Substitutions in a nanobody designed against ClpS

The target is the ATP-dependent Clp protease adapter protein ClpS from Hyphomicrobiales: MVGETMADKTIVKPDTTTKTKTAPKTKRPPLYKVILLNDDYTPREFVVLVLKAVFRMGEETANRVMMTAHRRGACVIAVYTRDVAETKAKEATELGKSKGYPLFFTTEPEE

The starting nanobody, numbered sequentially rather than by an antibody scheme, is: QVQLQESGGGLVQAGGSLRLSCAASGNIISRYVNGWYRQAPGKEREFVAAINYLGNTQYADSVKGRFTISRDNAKNTVYLQMNSLKPEDTAVYYCASLARGYWGQGTQVTVSS

Predicted structure:
Amino acid sequence: MVGETMADKTIVKPDTTTKTKTAPKTKRPPLYKVILLNDDYTPREFVVLVLKAVFRMGEETANRVMMTAHRRGACVIAVYTRDVAETKAKEATELGKSKGYPLFFTTEPEE
Amino acid sequence: QVQLQESGGGLVQAGGSLRLSCAASGNIISRYVNGWYRQAPGKEREFVAAINYLGNTQYADSVKGRFTISRDNAKNTVYLQMNSLKPEDTAVYYCASLARGYWGQGTQVTVSS
């Protein structure tokens, strides 16, 4: 009765696929969050305009992000590679500065 | 869970100085955006200052030139140096790592005229 189990082994490989290193390590470049910080002075409509212009958001999404930042003090609005995240955060912040607003976008590593 | 603990608040005369400290129980000061918010009685919480992982800073217009945010990564601590204090600066000051969802319990600053 013992020999019958041997045949099944040739059909099912001994899980080389389970040993396959498919679990992602950090092979992607590190990603960075762009964060909108709330302030009580920048007009809400201007915040929405910046979100649409710099981050290509639709109107509805931009309003939700603006309201989240208002309610919670901040909102993570996008994730990019480091250079892109820093460039976009700076661009958005400078738009506010050009109008005299304290609008602030900043960055941090995602994880 | 990371906890943030503020200290250094108190009563000070107008024109005086205070230094607030915010100690984090986890290693978040060097990696993430940390900042200070304040709330006066009957008013909404307002942004004061922030410092990011590169050491870049931002200040509310009402405090620019008077307040300085800094950090000590080895001590996992963020500071707010407050100079030329005004009665309008009276508030509870909160340390926060907002993108991570961490808030301190607050420290009272009272500036008497």

All structures and binding effects here are computed predictions, not measurements.

1. Does R100->K leave the binder's affinity intact? Prediction: No, affinity drops. In the starting design, R100 of CDR3 sits close to the target's K33, another positive charge. Lysine keeps that charge but lacks arginine's broad guanidinium group, and the candidate cannot be placed reliably on the target. The contacts do not explain the loss.

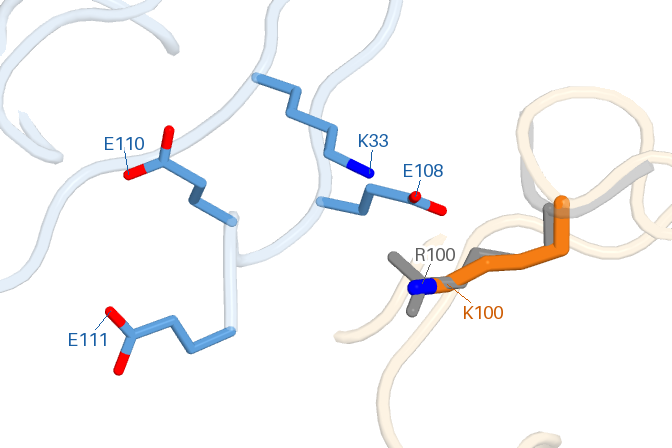
R100->K near target K33 and E108, with the old side chain gray, the new one orange and target residues blue. Only one of the repeated predictions is pictured each time, with dashes for its possible hydrogen bonds; a bond that most other predictions lack is treated as absent in the text.

2. Does the V33->N variant hold on to the target more tightly? Prediction: Seemingly not; its grip loosens. V33 in CDR1 rests against target T106, while its backbone hydrogen-bonds to target E108. With asparagine, the binding position becomes uncertain. A polar amide probably suits this spot less well than valine's compact, nonpolar branch.

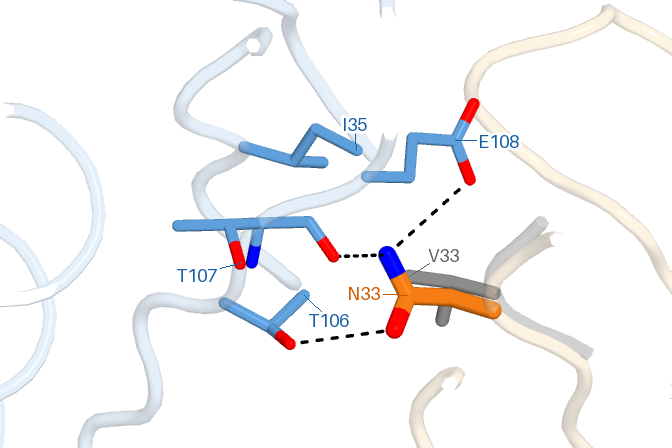
V33->N beside target I35, T106 and E108.

3. Does R31->K disrupt the binder's association with the target? Prediction: No, association is essentially unaffected. At this CDR1 position, lysine hydrogen-bonds to the backbone of target E111 just as arginine does, suggesting that either long, positive side chain can serve. Binder Y53 loses its hydrogen bond to target R82 at no evident cost. The starting design remains the current lead.

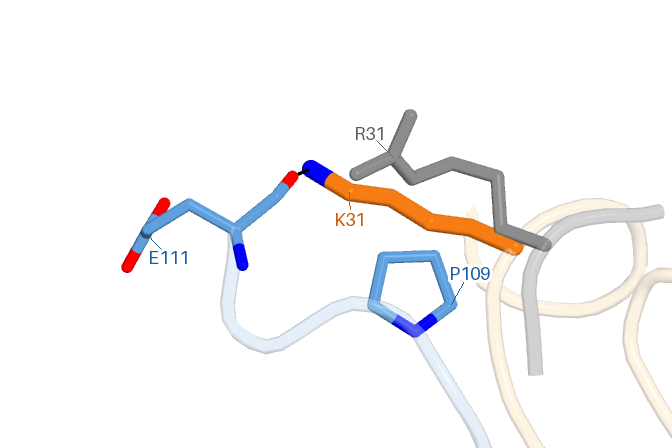
R31->K with target P109 and E111.

4. Is affinity preserved after A99->K? Prediction: No, it falls steeply. The methyl group of A99 in CDR3 lies against I35 on a target strand. The lysine candidate finds no convincing fit, perhaps because a long, charged side chain crowds a nonpolar site with room only for a small one.

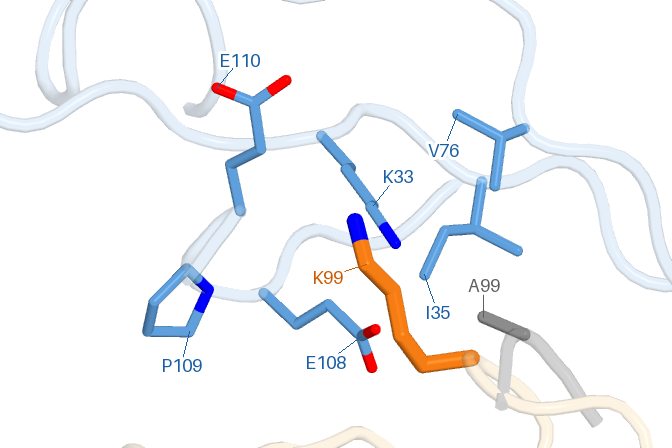
A99->K laid onto the earlier design's pose, near target K33, I35 and V76.

5. Does N56->I give the binder a firmer hold? Prediction: Seemingly yes. Neither asparagine nor isoleucine makes lasting contact with the target from this CDR2 position, so the contacts leave the gain unexplained. An effect on the loop's own shape is possible. This candidate becomes the current lead.

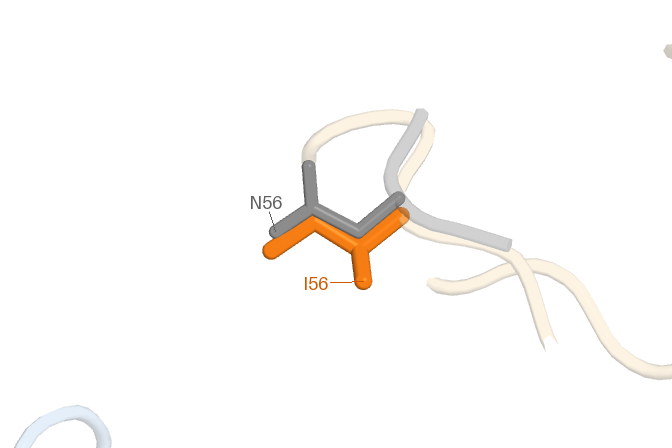
N56->I, with no target residue close enough to be drawn.

6. With I56 in place, does R100->K disrupt association? Prediction: Yes, association is weakened. This time the complex can be modelled, and lysine sits near target K33 as arginine does. The like-charge pairing persists, so charge alone does not account for the preference for arginine.

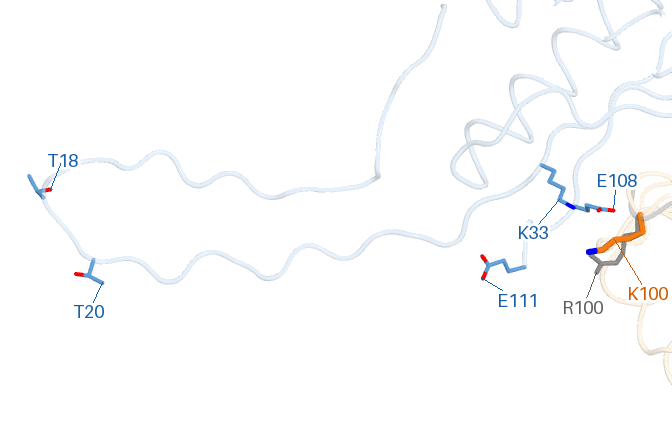
R100->K in the I56 background, near target K33, E108 and E111.

7. Does R100->Y leave affinity intact? Prediction: No, affinity drops sharply. An uncharged ring should relieve any repulsion from target K33, yet no dependable arrangement of the complex emerges. Since lysine also fares poorly, arginine's particular shape or hydrogen-bonding capacity may matter more than the nearby charge.

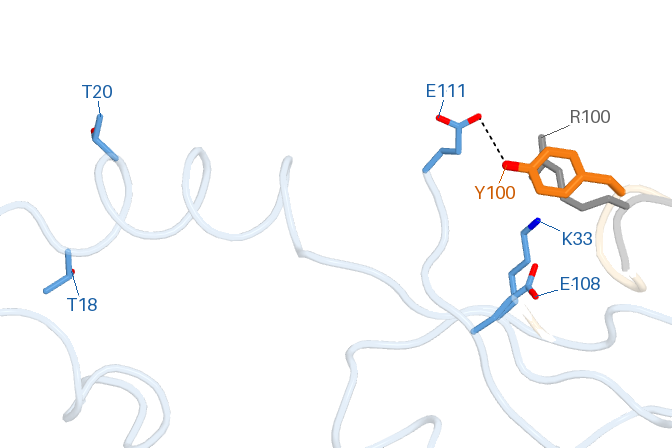
R100->Y with target K33, E108 and E111.

8. Does the N52->G variant grip the target more tightly? Prediction: Seemingly not; its grip loosens greatly. N52 in CDR2 hydrogen-bonds to target T106. Glycine has no side chain to offer and makes the backbone more flexible. Either effect could explain why this candidate lacks a well-defined position on the target.

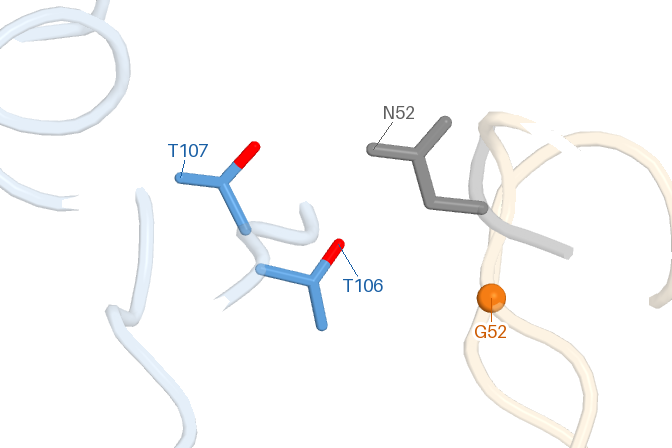
N52->G next to target T106 and T107.

9. Does R31->N disrupt association? Prediction: Yes, severely. The current lead's hydrogen bond from R31 to the backbone of target E111 gives way to a complex too uncertain to interpret. Asparagine can donate hydrogen bonds, but it is short and neutral. Because lysine is tolerated, reach or positive charge is probably what this acidic end of the target calls for.

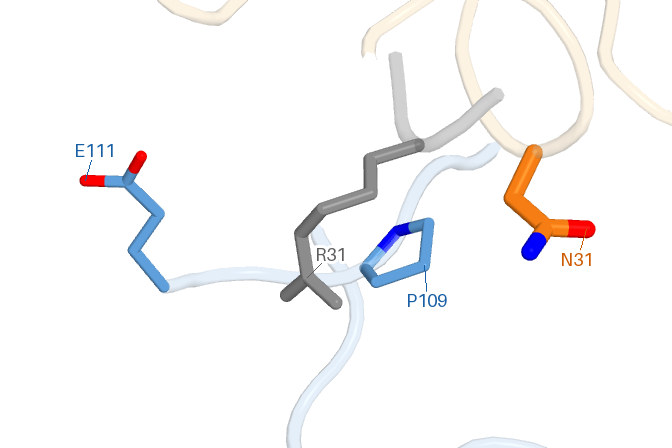
R31->N with target P109 and E111.

10. Does affinity survive V33->E? Prediction: No, it falls a long way. Glutamate puts a negative charge where valine meets target T106, close to the acidic target E108, and the candidate does not settle credibly on the target. Together with asparagine, this suggests that the site favors a nonpolar side chain, with charge perhaps an added burden.

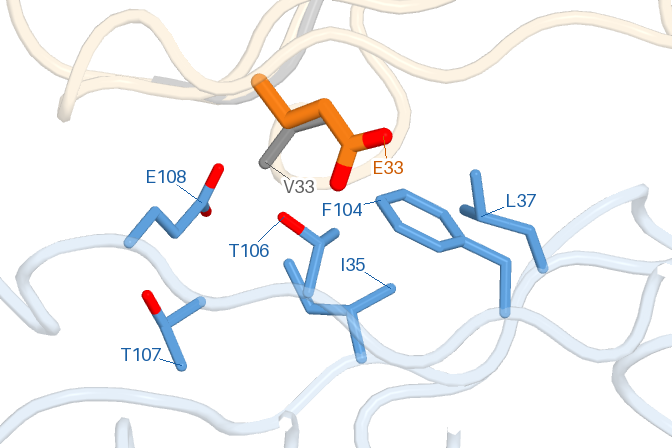
V33->E laid onto the earlier design's pose, near target I35, T106 and E108.

11. Does the A99->S variant hold on more tightly? Prediction: Seemingly not; its grip stays similar. Serine keeps the contact with target I35 and adds a hydrogen bond to target E108. Unlike lysine, it appears small enough to fit, but the new bond may only repay the cost of taking its hydroxyl out of water. The current lead keeps alanine.

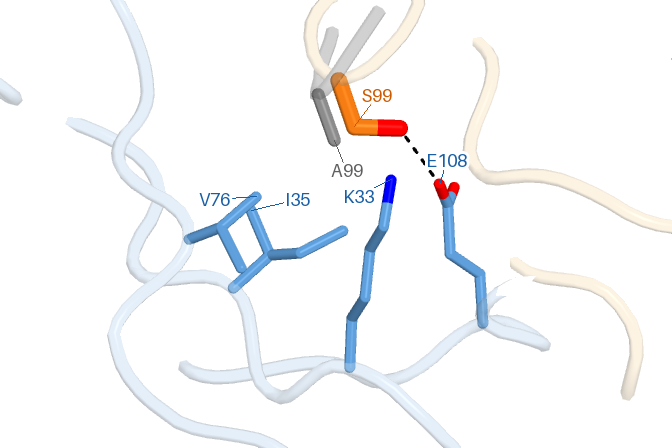
A99->S with target I35 and E108.

12. Does G101->P disrupt association? Prediction: Yes, association suffers. Neither residue engages the target consistently at this end of CDR3, so direct contacts offer no explanation. Proline may forbid a backbone shape that glycine allows.

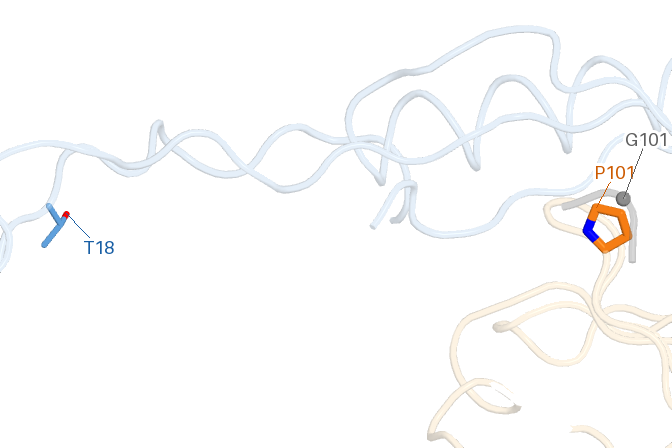
G101->P near target T18.

13. Does Q58->M leave affinity intact? Prediction: Affinity actually increases. In the current lead, Q58 of CDR2 hydrogen-bonds to the backbone of target P102 and leans on target F104. Methionine gives up the bond, keeps F104 and reaches target T106, while the binder's framework residue F47 also comes against F104. Fuller nonpolar packing around that ring seems to outweigh the lost bond. This candidate, carrying I56 and M58, becomes the current lead.

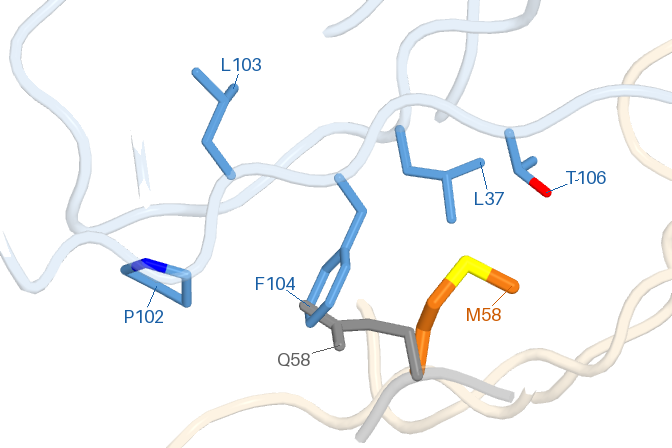
Q58->M among target L37, P102, F104 and T106.

14. Does the L98->P variant hold the target more firmly? Prediction: Seemingly yes, and by a wide margin. In the current lead, L98 of CDR3 only grazes target A74, whereas proline nestles against both G73 and A74. Binder R100 also gains a hydrogen bond to the backbone of target E110. The compact ring may suit these small target residues while fixing CDR3 in a useful shape. P98 joins I56 and M58 in the current lead.

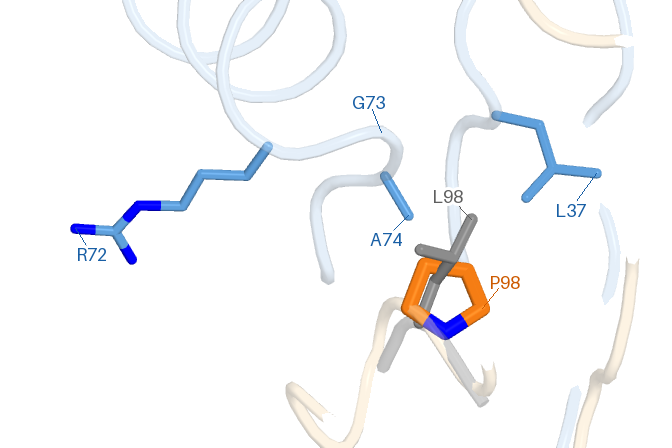
L98->P against target G73 and A74.

15. Does Y59->H disrupt association? Prediction: No, association is about the same. Tyrosine and histidine alike make only glancing contact with target F104 from this CDR2 position, so the choice between these rings probably matters little. The current lead retains Y59.

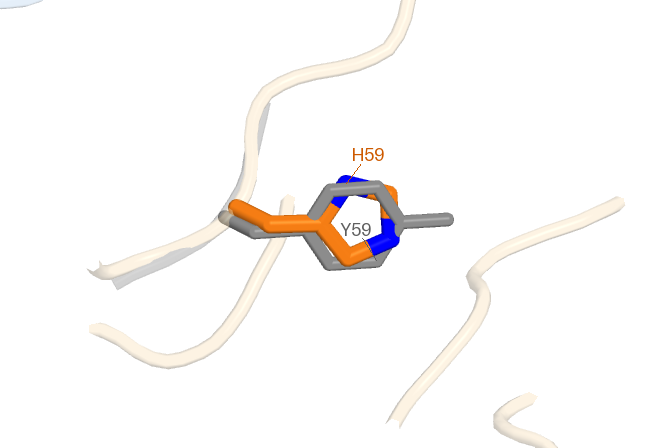
Y59->H, with no target residue near enough to be drawn.

16. Now that M58 and P98 are present, does R31->K leave affinity intact? Prediction: Yes, affinity is largely intact. Here lysine loses the hydrogen bond to the backbone of target E111 and merely brushes target E108, P109 and E111. That bond thus looks dispensable, and a long, positive side chain near these glutamates may be enough. R31 stays in the current lead.

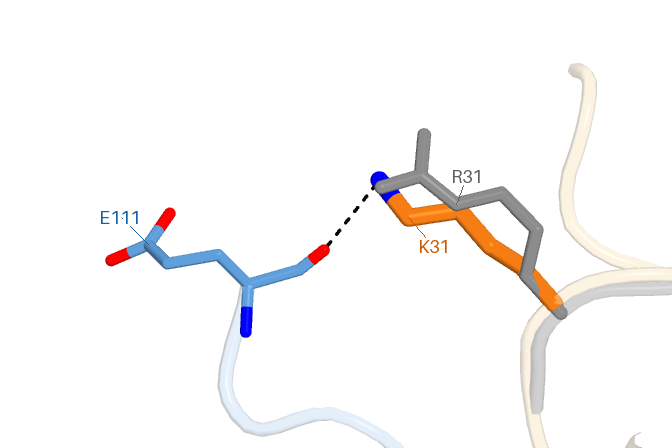
R31->K in the design carrying M58 and P98, beside target E111.

17. Does the Y32->N variant hold on more tightly? Prediction: Seemingly not; its grip loosens considerably. The binder's Y32, in CDR1, lies against target E108 and E111. Asparagine still meets E108 and even hydrogen-bonds to it, but no longer reaches E111, and binder R100 loses its bond to the backbone of target E110. A new polar link apparently cannot replace the ring's broad surface.

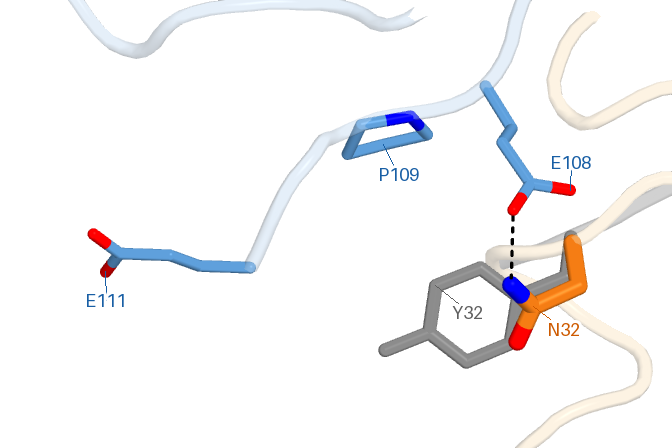
Binder Y32->N with target E108, P109 and E111.

18. Does Y32->V in the binder disrupt association? Prediction: Yes, heavily. With valine in place of the ring that spans target E108 and E111, the docking becomes unreliable. Small polar and small nonpolar replacements both fare badly, which points to tyrosine's size and flat shape as the useful features.

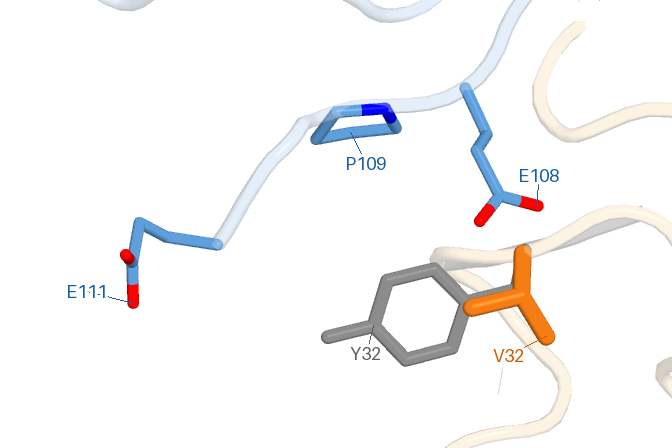
Binder Y32->V laid onto the earlier design's pose, near target E108, P109 and E111.

19. Does Y53->A leave affinity intact? Prediction: No, affinity drops steeply. Y53 in CDR2 fits against the target's Y32, T107, E108 and P109, and hydrogen-bonds to E86 on a target helix. Alanine removes both ring and hydroxyl, and no trustworthy complex results. The substitution cannot tell us which loss matters more.

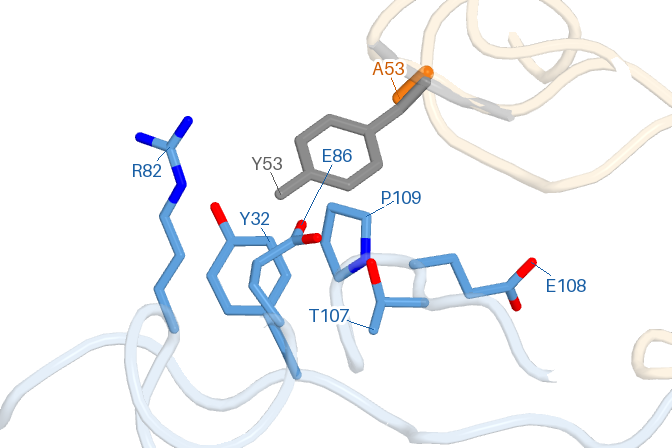
Y53->A laid onto the earlier design's pose, among target Y32, E86, T107, E108 and P109.

The best design overall is candidate 14, which carries N56->I, Q58->M and L98->P. Its interface is modelled with confidence, and it is predicted to bind far better than the starting design.

Final sequence: QVQLQESGGGLVQAGGSLRLSCAASGNIISRYVNGWYRQAPGKEREFVAAINYLGITMYADSVKGRFTISRDNAKNTVYLQMNSLKPEDTAVYYCASPARGYWGQGTQVTVSS

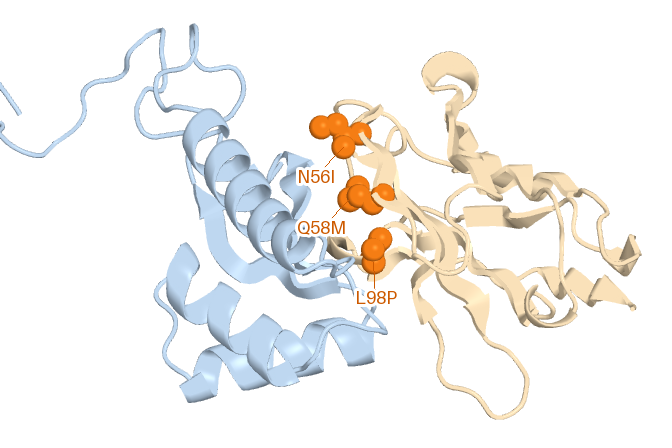
The final complex, with the target pale blue, the binder pale orange and the side chains that differ from the start as orange spheres.

The predictions favor a binder that covers the target's strand from T106 to P109 and the acidic tail beyond it. On the binder, that means tyrosines at 32 and 53, a compact nonpolar valine at 33, asparagine at 52 to hydrogen-bond with target T106, and a long, positive residue at 31. Arginine is preferred at 100 despite its proximity to target K33.

Alongside, the models favor close nonpolar packing: binder M58 and F47 against target L37 and F104, binder P98 against target G73 and A74, and a small residue at 99 against target I35. Isoleucine at 56 helps for no visible reason. In the final model, framework residues Y37, E44 and R45 also hydrogen-bond to target G73, H70 and R71 respectively, though no candidate tests them.

The predictions argue against shrinking the binder's tyrosines at 32 and 53, polar residues at 33, a short neutral residue at 31, glycine at 52, a long charged one at 99, and proline at 101. They also suggest that an extra hydrogen bond is a poor trade for a well-packed surface on this target.